# Antibody variants against Mycobacterium isoleucyl-tRNA synthetase

The target sequence comes from Mycobacterium isoleucyl-tRNA synthetase: MAADPESTAALPDGAGLVVLDGTVTAELEAEGWAKDRIRELQELRKSTGLDVSDRIRVVMSVPAEREDWARTHRDLIAGEILATDFEFADLADGVAIGDGVRVSIEKT

The starting antibody Fv, numbered sequentially along each chain, is: VH: QVQLQQSGPRLVRPSQTLSLTCAISGDSISNKYTAWSWIRQSPSRGLEWLGRTLKLLGRRNEYAVSVKSRITVNPDTSRNQFTLQLNSVTPEDTALYYCARNDLFVESGGFDYWGQGTLVTVSS VL: QSALTQPASVSGSPGQSITISCTGTSSDIGYSDSVTWYQQHPDKAPKVLLYYLGKRPSGVSSRFSGSKSGNTASLTISGLQAEDQADYHCSSLAGSGSFVFGGGTKLTVL

Predicted starting complex, target first:
Amino acid sequence: MAADPESTAALPDGAGLVVLDGTVTAELEAEGWAKDRIRELQELRKSTGLDVSDRIRVVMSVPAEREDWARTHRDLIAGEILATDFEFADLADGVAIGDGVRVSIEKT
Amino acid sequence: QVQLQQSGPRLVRPSQTLSLTCAISGDSISNKYTAWSWIRQSPSRGLEWLGRTLKLLGRRNEYAVSVKSRITVNPDTSRNQFTLQLNSVTPEDTALYYCARNDLFVESGGFDYWGQGTLVTVSS
Amino acid sequence: QSALTQPASVSGSPGQSITISCTGTSSDIGYSDSVTWYQQHPDKAPKVLLYYLGKRPSGVSSRFSGSKSGNTASLTISGLQAEDQADYHCSSLAGSGSFVFGGGTKLTVL
Repeated sequence: MAADPESTAALPDGAGLVVLDGTVTAELEAEGWAKDRIRELQELRKSTGLDVSDRIRVVMSVPAEREDWARTHRDLIAGEILATDFEFADLADGVAIGDGVRVSIEKT
Repeated sequence: QVQLQQSGPRLVRPSQTLSLTCAISGDSISNKYTAWSWIRQSPSRGLEWLGRTLKLLGRRNEYAVSVKSRITVNPDTSRNQFTLQLNSVTPEDTALYYCARNDLFVESGGFDYWGQGTLVTVSS
Repeated sequence: QSALTQPASVSGSPGQSITISCTGTSSDIGYSDSVTWYQQHPDKAPKVLLYYLGKRPSGVSSRFSGSKSGNTASLTISGLQAEDQADYHCSSLAGSGSFVFGGGTKLTVL
């Protein structure tokens, strides 16, 4: 997917028209996706009554179309939720968070 | 379909222990992704969360500060139910008592299933 | 004293929009997006109306919407109808796995 006419958009900081690099747009979408998962997991920590400094072990089930984004941002997600172990696997159960993602958490 | 059925006495004398039971159908007290709470309602204080039991990250009980010294919530896995014990009651504990399910999902939060309620009067 | 402050009562005419506020602190409303609104009709248990600030369970009208700003959550009911006459409660997660409720608001539909 090289650049095409539909990748052209106005910059938010100027009165100009700029051709957006499709790779940069995909990177921003992946990062946004990861931040949404972090927010959801932080809310899960709160709802389960974990202290701010509690460490956890996480298994995450991610839809196939999101696997690349998840693996790219694995360390960011794990760090922000204080996961000492973080792995991807299929889950038959777990907590549904968002965008088809499920998680299982354990205290370390 | 999740249903919560309450039972227990409606009249309790001051200084006694209030005991209520909540029987669960359509879900399990051992479901580690839900928590099980007692909530009461009175005209003077409105709705008041009292405490819960949950299994995620090890069986834990969490209690409201206002009743922490007097309350116990006990799961009973063999009967798929949980109980409230509130010690040393006074007339100020007169309220409509509910059990409720607390879903730990961010997408379904809040208390989504409630028992029918038990009006408990504390008086001589 | 409830931990969250709601107006004791509000009223409106059919077709109007009304808003019910729920004010807390940085330890509850400001702590988490786990803010839930309940509708309670006489002699009934509370029913979830909105959860996680403004998400609606299946079967709840889009006339109900919710948001927060700082330490205040708001429930808005548009196109007020007679069956909306009820008590409305807010709740919030309040650190360490506890919950707090507002004092409740009685809505009268004229």

Nothing here is measured in an experiment; all structures and effects on binding are computed predictions.

1. Heavy-chain R52 forms a hydrogen bond with the backbone of target S47, so what happens with R52L? Predicted binding is about the same, and the starting design remains the current lead. The leucine side chain cannot make that bond and finds no lasting contact of its own, which suggests that the bond is dispensable when the rest of the interface is intact.

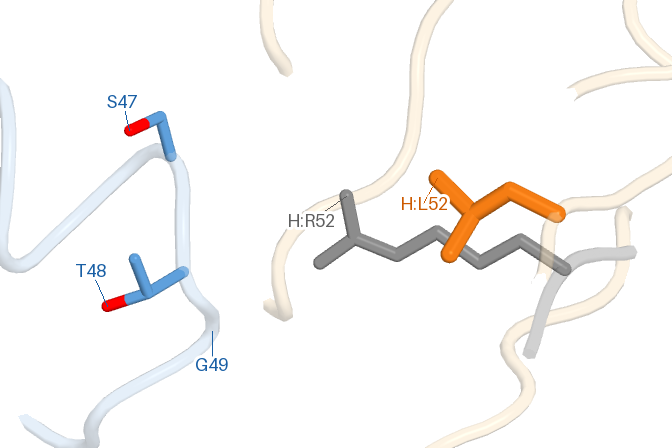
Heavy-chain R52L is shown with the old side chain in gray, the new one in orange, and target S47, T48 and G49 in blue. Only one of the repeated predictions is pictured each time, with dashes for its possible hydrogen bonds; the discussion ignores those that don't recur across predictions.

2. What if heavy-chain R52L is paired with light-chain D33Q? The aspartate bonds through its backbone to target E43, while holding its negative charge near that glutamate. This mutant is predicted to bind far worse and is dropped. It yields no reliable pose from which to read contacts. Since R52L alone changes little, suspicion falls on D33Q or on the combination.

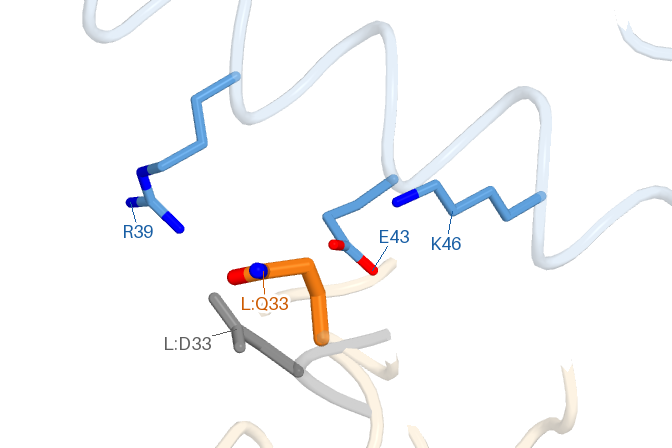
Light-chain D33Q, with the mutant laid onto the earlier design's pose, is shown near target R39, E43 and K46.

3. Heavy-chain Y33 lies against target D93, G94 and V95. How does Y33I fare? It comes out behind in the prediction, so tyrosine stays. The complex is too uncertain to show what isoleucine touches, but a short, branched side chain may cover this stretch less well than a broad ring.

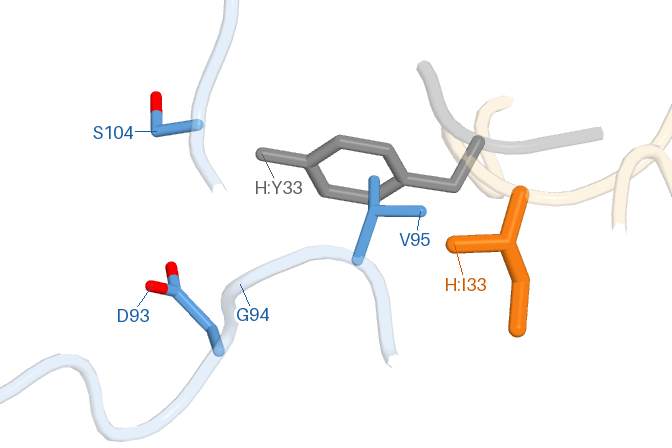
Heavy-chain Y33I is shown beside target D93, G94, V95 and S104.

4. Light-chain F99 has no consistent contact with the target. What does adding a hydroxyl, through F99Y, do? Predicted binding is stronger, and this mutant becomes the current lead. The tyrosine only grazes target S47, but contacts appear elsewhere: heavy-chain L54 meets target T48, heavy-chain L104 meets target S47, and light-chain S96 bonds to the backbone of target K46. The benefit may therefore be indirect, arising from how the neighboring loops settle.

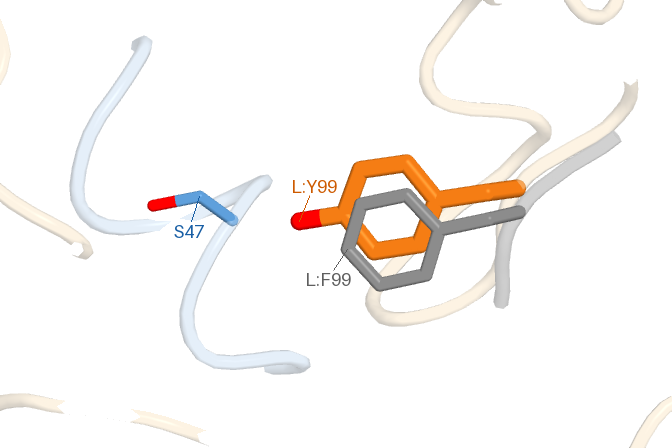
Light-chain F99Y is shown with target S47.

5. Heavy-chain L104 now rests on target S47, while light-chain Y31 lies against target K46 and bonds to it through the backbone. What comes of enlarging both, with L104W and Y31W? The pair is predicted to be harmful and is not kept. Light-chain W31 preserves the old contacts, and heavy-chain W104 spreads over target E43, L44, S47 and V95. However, heavy-chain V106 loses target E40, and heavy-chain E107 loses target I97 and G98. Added bulk may displace this part of CDR-H3, although neither substitution can be blamed alone.

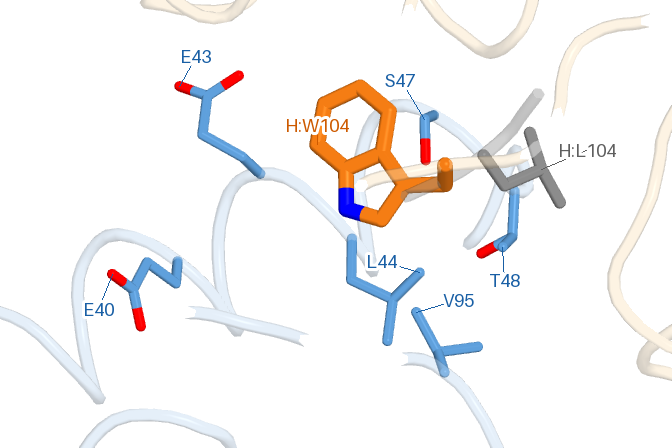
Heavy-chain L104W is shown among target E40, E43, L44, S47, T48 and V95.

6. Light-chain S96 bonds to the backbone of target K46, G49 and L50, and its neighbor G97 shares a backbone hydrogen bond with target K46. How do S96R and G97A perform together? They are predicted to be harmless but bring no gain, so the current lead stands. Alanine keeps the backbone bond, while arginine leans on target K46, still bonds to L50 and brings its charge near the positive R45. Enough of the loop's hold seems to survive.

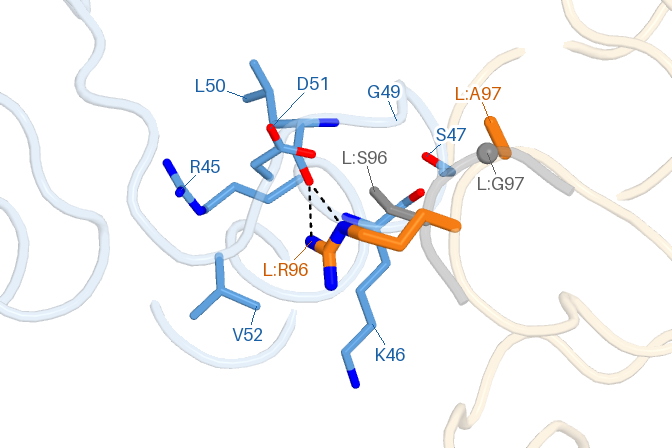
Light-chain S96R and G97A are shown near target R45, K46, G49 and L50.

7. Light-chain D33 still has its backbone bond to target E43, with the two negative charges close together. What does removing one charge, through D33N, do? Predicted binding is far weaker, and aspartate is retained. Asparagine keeps the backbone bond, but light-chain Y31 lets go of target K46 and heavy-chain L104 leaves target S47, despite other heavy-chain gains. Both amides tried here appear in mutants that fall far behind, so the charge may be useful, perhaps because the positive target R39 is also nearby.

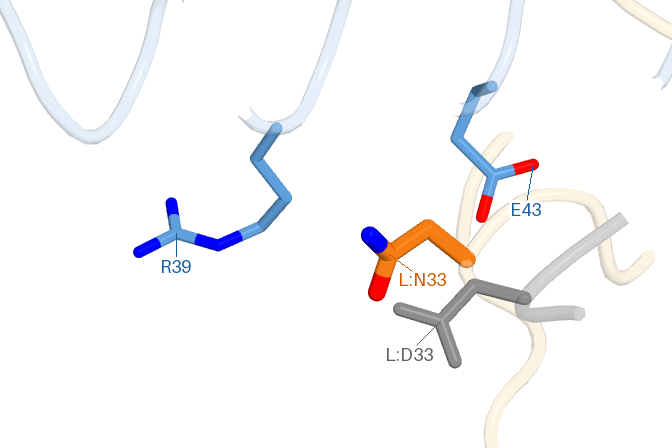
Light-chain D33N is shown with target R39 and E43.

8. Light-chain L93 sits against target K46 and S47. What happens when L93F puts a ring there? The mutant comes out far behind in the prediction and is set aside. Phenylalanine touches the same residues, but light-chain S96 loses its bonds to the backbone of target K46 and G49, and heavy-chain E107 loses target I97. The likeliest reading is that the ring crowds a space that fits leucine.

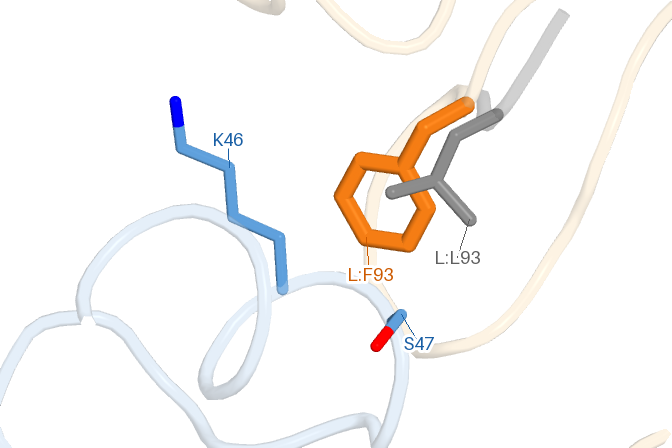
Light-chain L93F is shown against target K46 and S47.

9. How much do the bonds from light-chain S96 to the backbone of target K46, G49 and L50 matter when S96G removes the side chain? Predicted binding is essentially unchanged, as is the current lead. Glycine only brushes target G49, and the bonds from light-chain G97 to target K46 and from light-chain S34 to target E43 disappear too. Such bonds may contribute little overall, since water can satisfy the same groups.

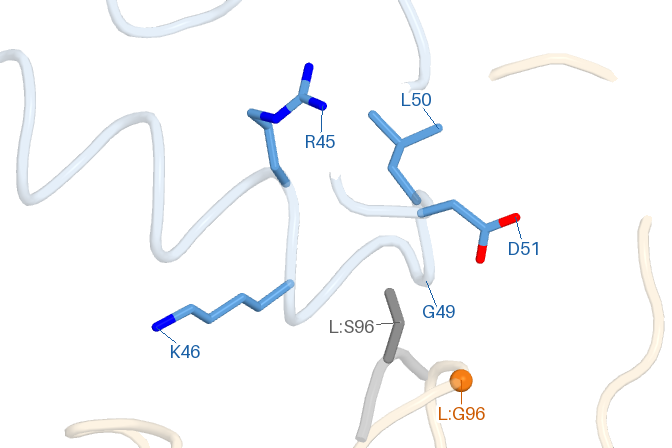
Light-chain S96G is shown near target R45, K46, G49, L50 and D51.

10. Heavy-chain L57 contacts target L50, I105, E106 and K107, while heavy-chain F105 contacts target V95. What follows from enlarging one and shrinking the other, with L57F and F105A? The mutant is predicted to bind better, and both substitutions enter the current lead. Phenylalanine keeps the leucine's partners and adds target T48, while alanine sits on target A96. Heavy-chain V106 and Y33 gain bonds to the backbone of target A96 and I105 respectively, though some other contacts lapse. The ring may fill its patch more fully, and alanine may let CDR-H3 approach the target strand, but their contributions cannot be separated.

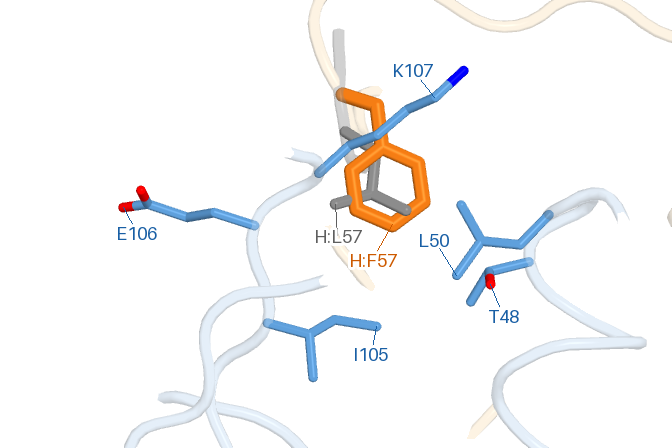
Heavy-chain L57F is shown with target T48, L50, I105, E106 and K107.

11. Light-chain Y52 rests on target E43, in an acidic stretch of helix. How does a positive charge, Y52K, do there? It is predicted to bind worse, and tyrosine stays. Both the new lysine and light-chain K55 form salt bridges with target E40. Meanwhile heavy-chain V106 loses its contact with that glutamate, and its backbone bond to target A96 passes to heavy-chain A105. Surface salt bridges often yield little, and these may fail to repay the lost packing.

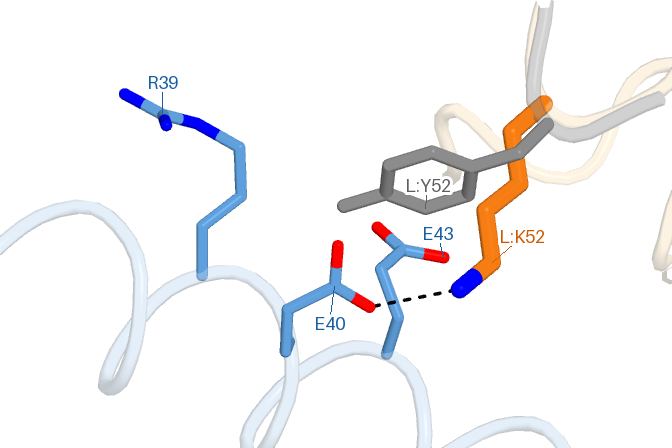
Light-chain Y52K is shown beside target R39, E40 and E43.

12. In the current lead, heavy-chain L104 covers target S47 and T48. What is the effect of L104R? The substitution is predicted to be very harmful and is rejected. Arginine leaves those residues and merely skims target V95 and A96, while heavy-chain A105 and V106 lose target A96 and heavy-chain E107 loses target G98. Together with the earlier tryptophan mutant, this suggests that a moderately sized nonpolar side chain helps seat the whole loop.

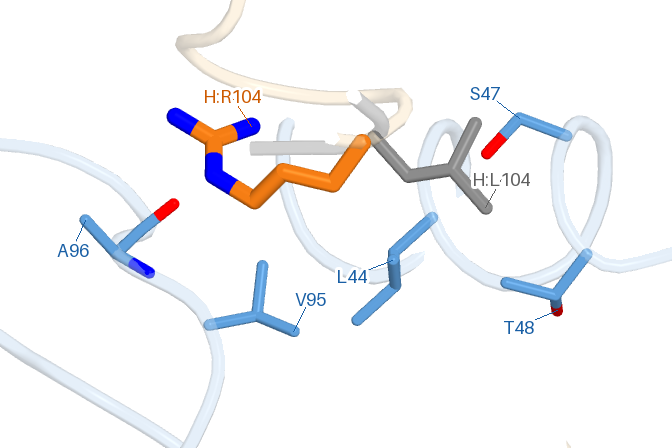
Heavy-chain L104R is shown among target L44, S47, T48, V95 and A96.

13. Light-chain S96 now touches target G49 and bonds to the backbone of target L50. What does the much larger side chain of S96Y do? The mutant comes out about level in the prediction and is not adopted. Tyrosine makes only glancing contact with target G49. With arginine, glycine and tyrosine all tolerated, this position probably has room to spare and carries little of the interface.

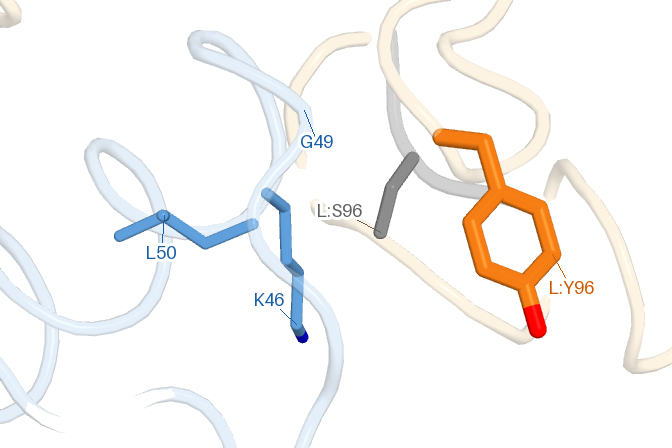
Light-chain S96Y is shown near target K46, G49 and L50.

14. Light-chain S34 forms a hydrogen bond with target E43. What happens when S34A takes away its hydroxyl? Predicted binding hardly moves, and the current lead keeps serine. Alanine scarcely reaches the glutamate, while heavy-chain L56 regains target I105 and light-chain S96 regains its bond to the backbone of target K46. Either the lost bond is worth little or these contacts offset it.

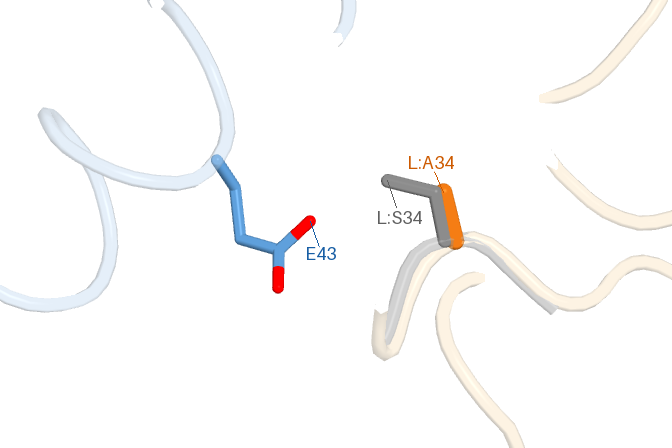
Light-chain S34A is shown with target E43.

15. Heavy-chain G110, in CDR-H3, makes no lasting contact with the target. How does G110N fare? It comes out ahead in the prediction and becomes the current lead. Asparagine has no lasting contact either. Elsewhere in the heavy chain, Y33 bonds to target S104, L56 meets target I105, and R60 moves its bond from the backbone of target G49 to that of T48, while heavy-chain L54 and A105 lose contacts. Replacing a flexible glycine may restrain the loop, but the contacts do not settle the reason.

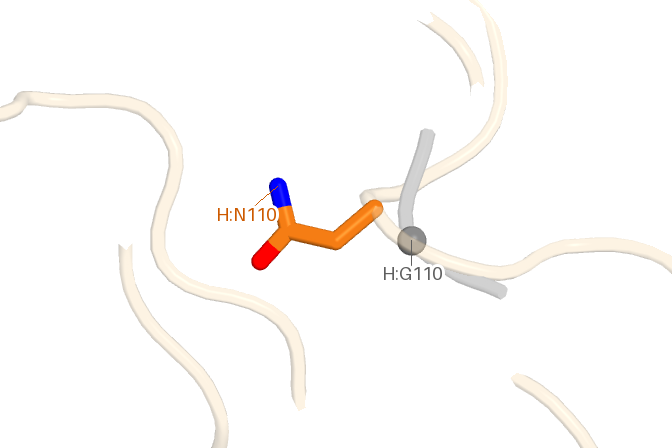
Heavy-chain G110N is shown with no target residue close enough to be drawn.

The best design overall carries light-chain F99Y and heavy-chain L57F, F105A and G110N. It is predicted to bind far better than the start, with a confidently modelled interface. Its sequence is: VH: QVQLQQSGPRLVRPSQTLSLTCAISGDSISNKYTAWSWIRQSPSRGLEWLGRTLKLFGRRNEYAVSVKSRITVNPDTSRNQFTLQLNSVTPEDTALYYCARNDLAVESGNFDYWGQGTLVTVSS VL: QSALTQPASVSGSPGQSITISCTGTSSDIGYSDSVTWYQQHPDKAPKVLLYYLGKRPSGVSSRFSGSKSGNTASLTISGLQAEDQADYHCSSLAGSGSYVFGGGTKLTVL

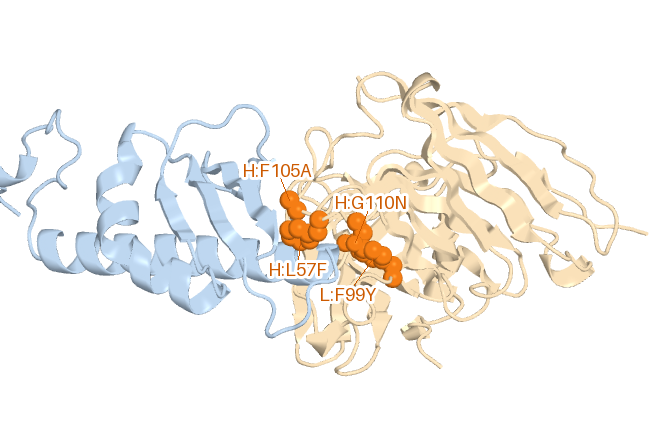
The whole final complex is shown with the target in pale blue, the binder in pale orange and the side chains that differ from the start as orange spheres.

What, then, does this target want from a binder? Along the target helix from R39 to T48, the predictions favor medium-sized nonpolar side chains: heavy-chain L104 on target S47 and T48, and light-chain L93 on target K46 and S47. They also favor tyrosine over lysine at light-chain 52 and a negative charge at light-chain D33, which forms a salt bridge with target R39 in the final model.

On the neighboring strands and loops, the predictions favor aromatic rings, with heavy-chain Y33 at target G94, V95, S104 and I105, and heavy-chain F57 at target L50 and I105 through K107. The support for F57 comes only in combination with a small alanine at heavy-chain 105. Light-chain Y99 and heavy-chain N110 are predicted to be helpful with little or no direct contact, whereas the hydrogen-bonding side chains of heavy-chain R52 and light-chain S34 and S96 each appear replaceable.

The predictions argue against a ring at light-chain 93, a neutral amide at light-chain 33, isoleucine at heavy-chain 33, and arginine or possibly tryptophan at heavy-chain 104. They also advise against gaining a salt bridge or a broader contact at the cost of the contacts that CDR-H3 already makes.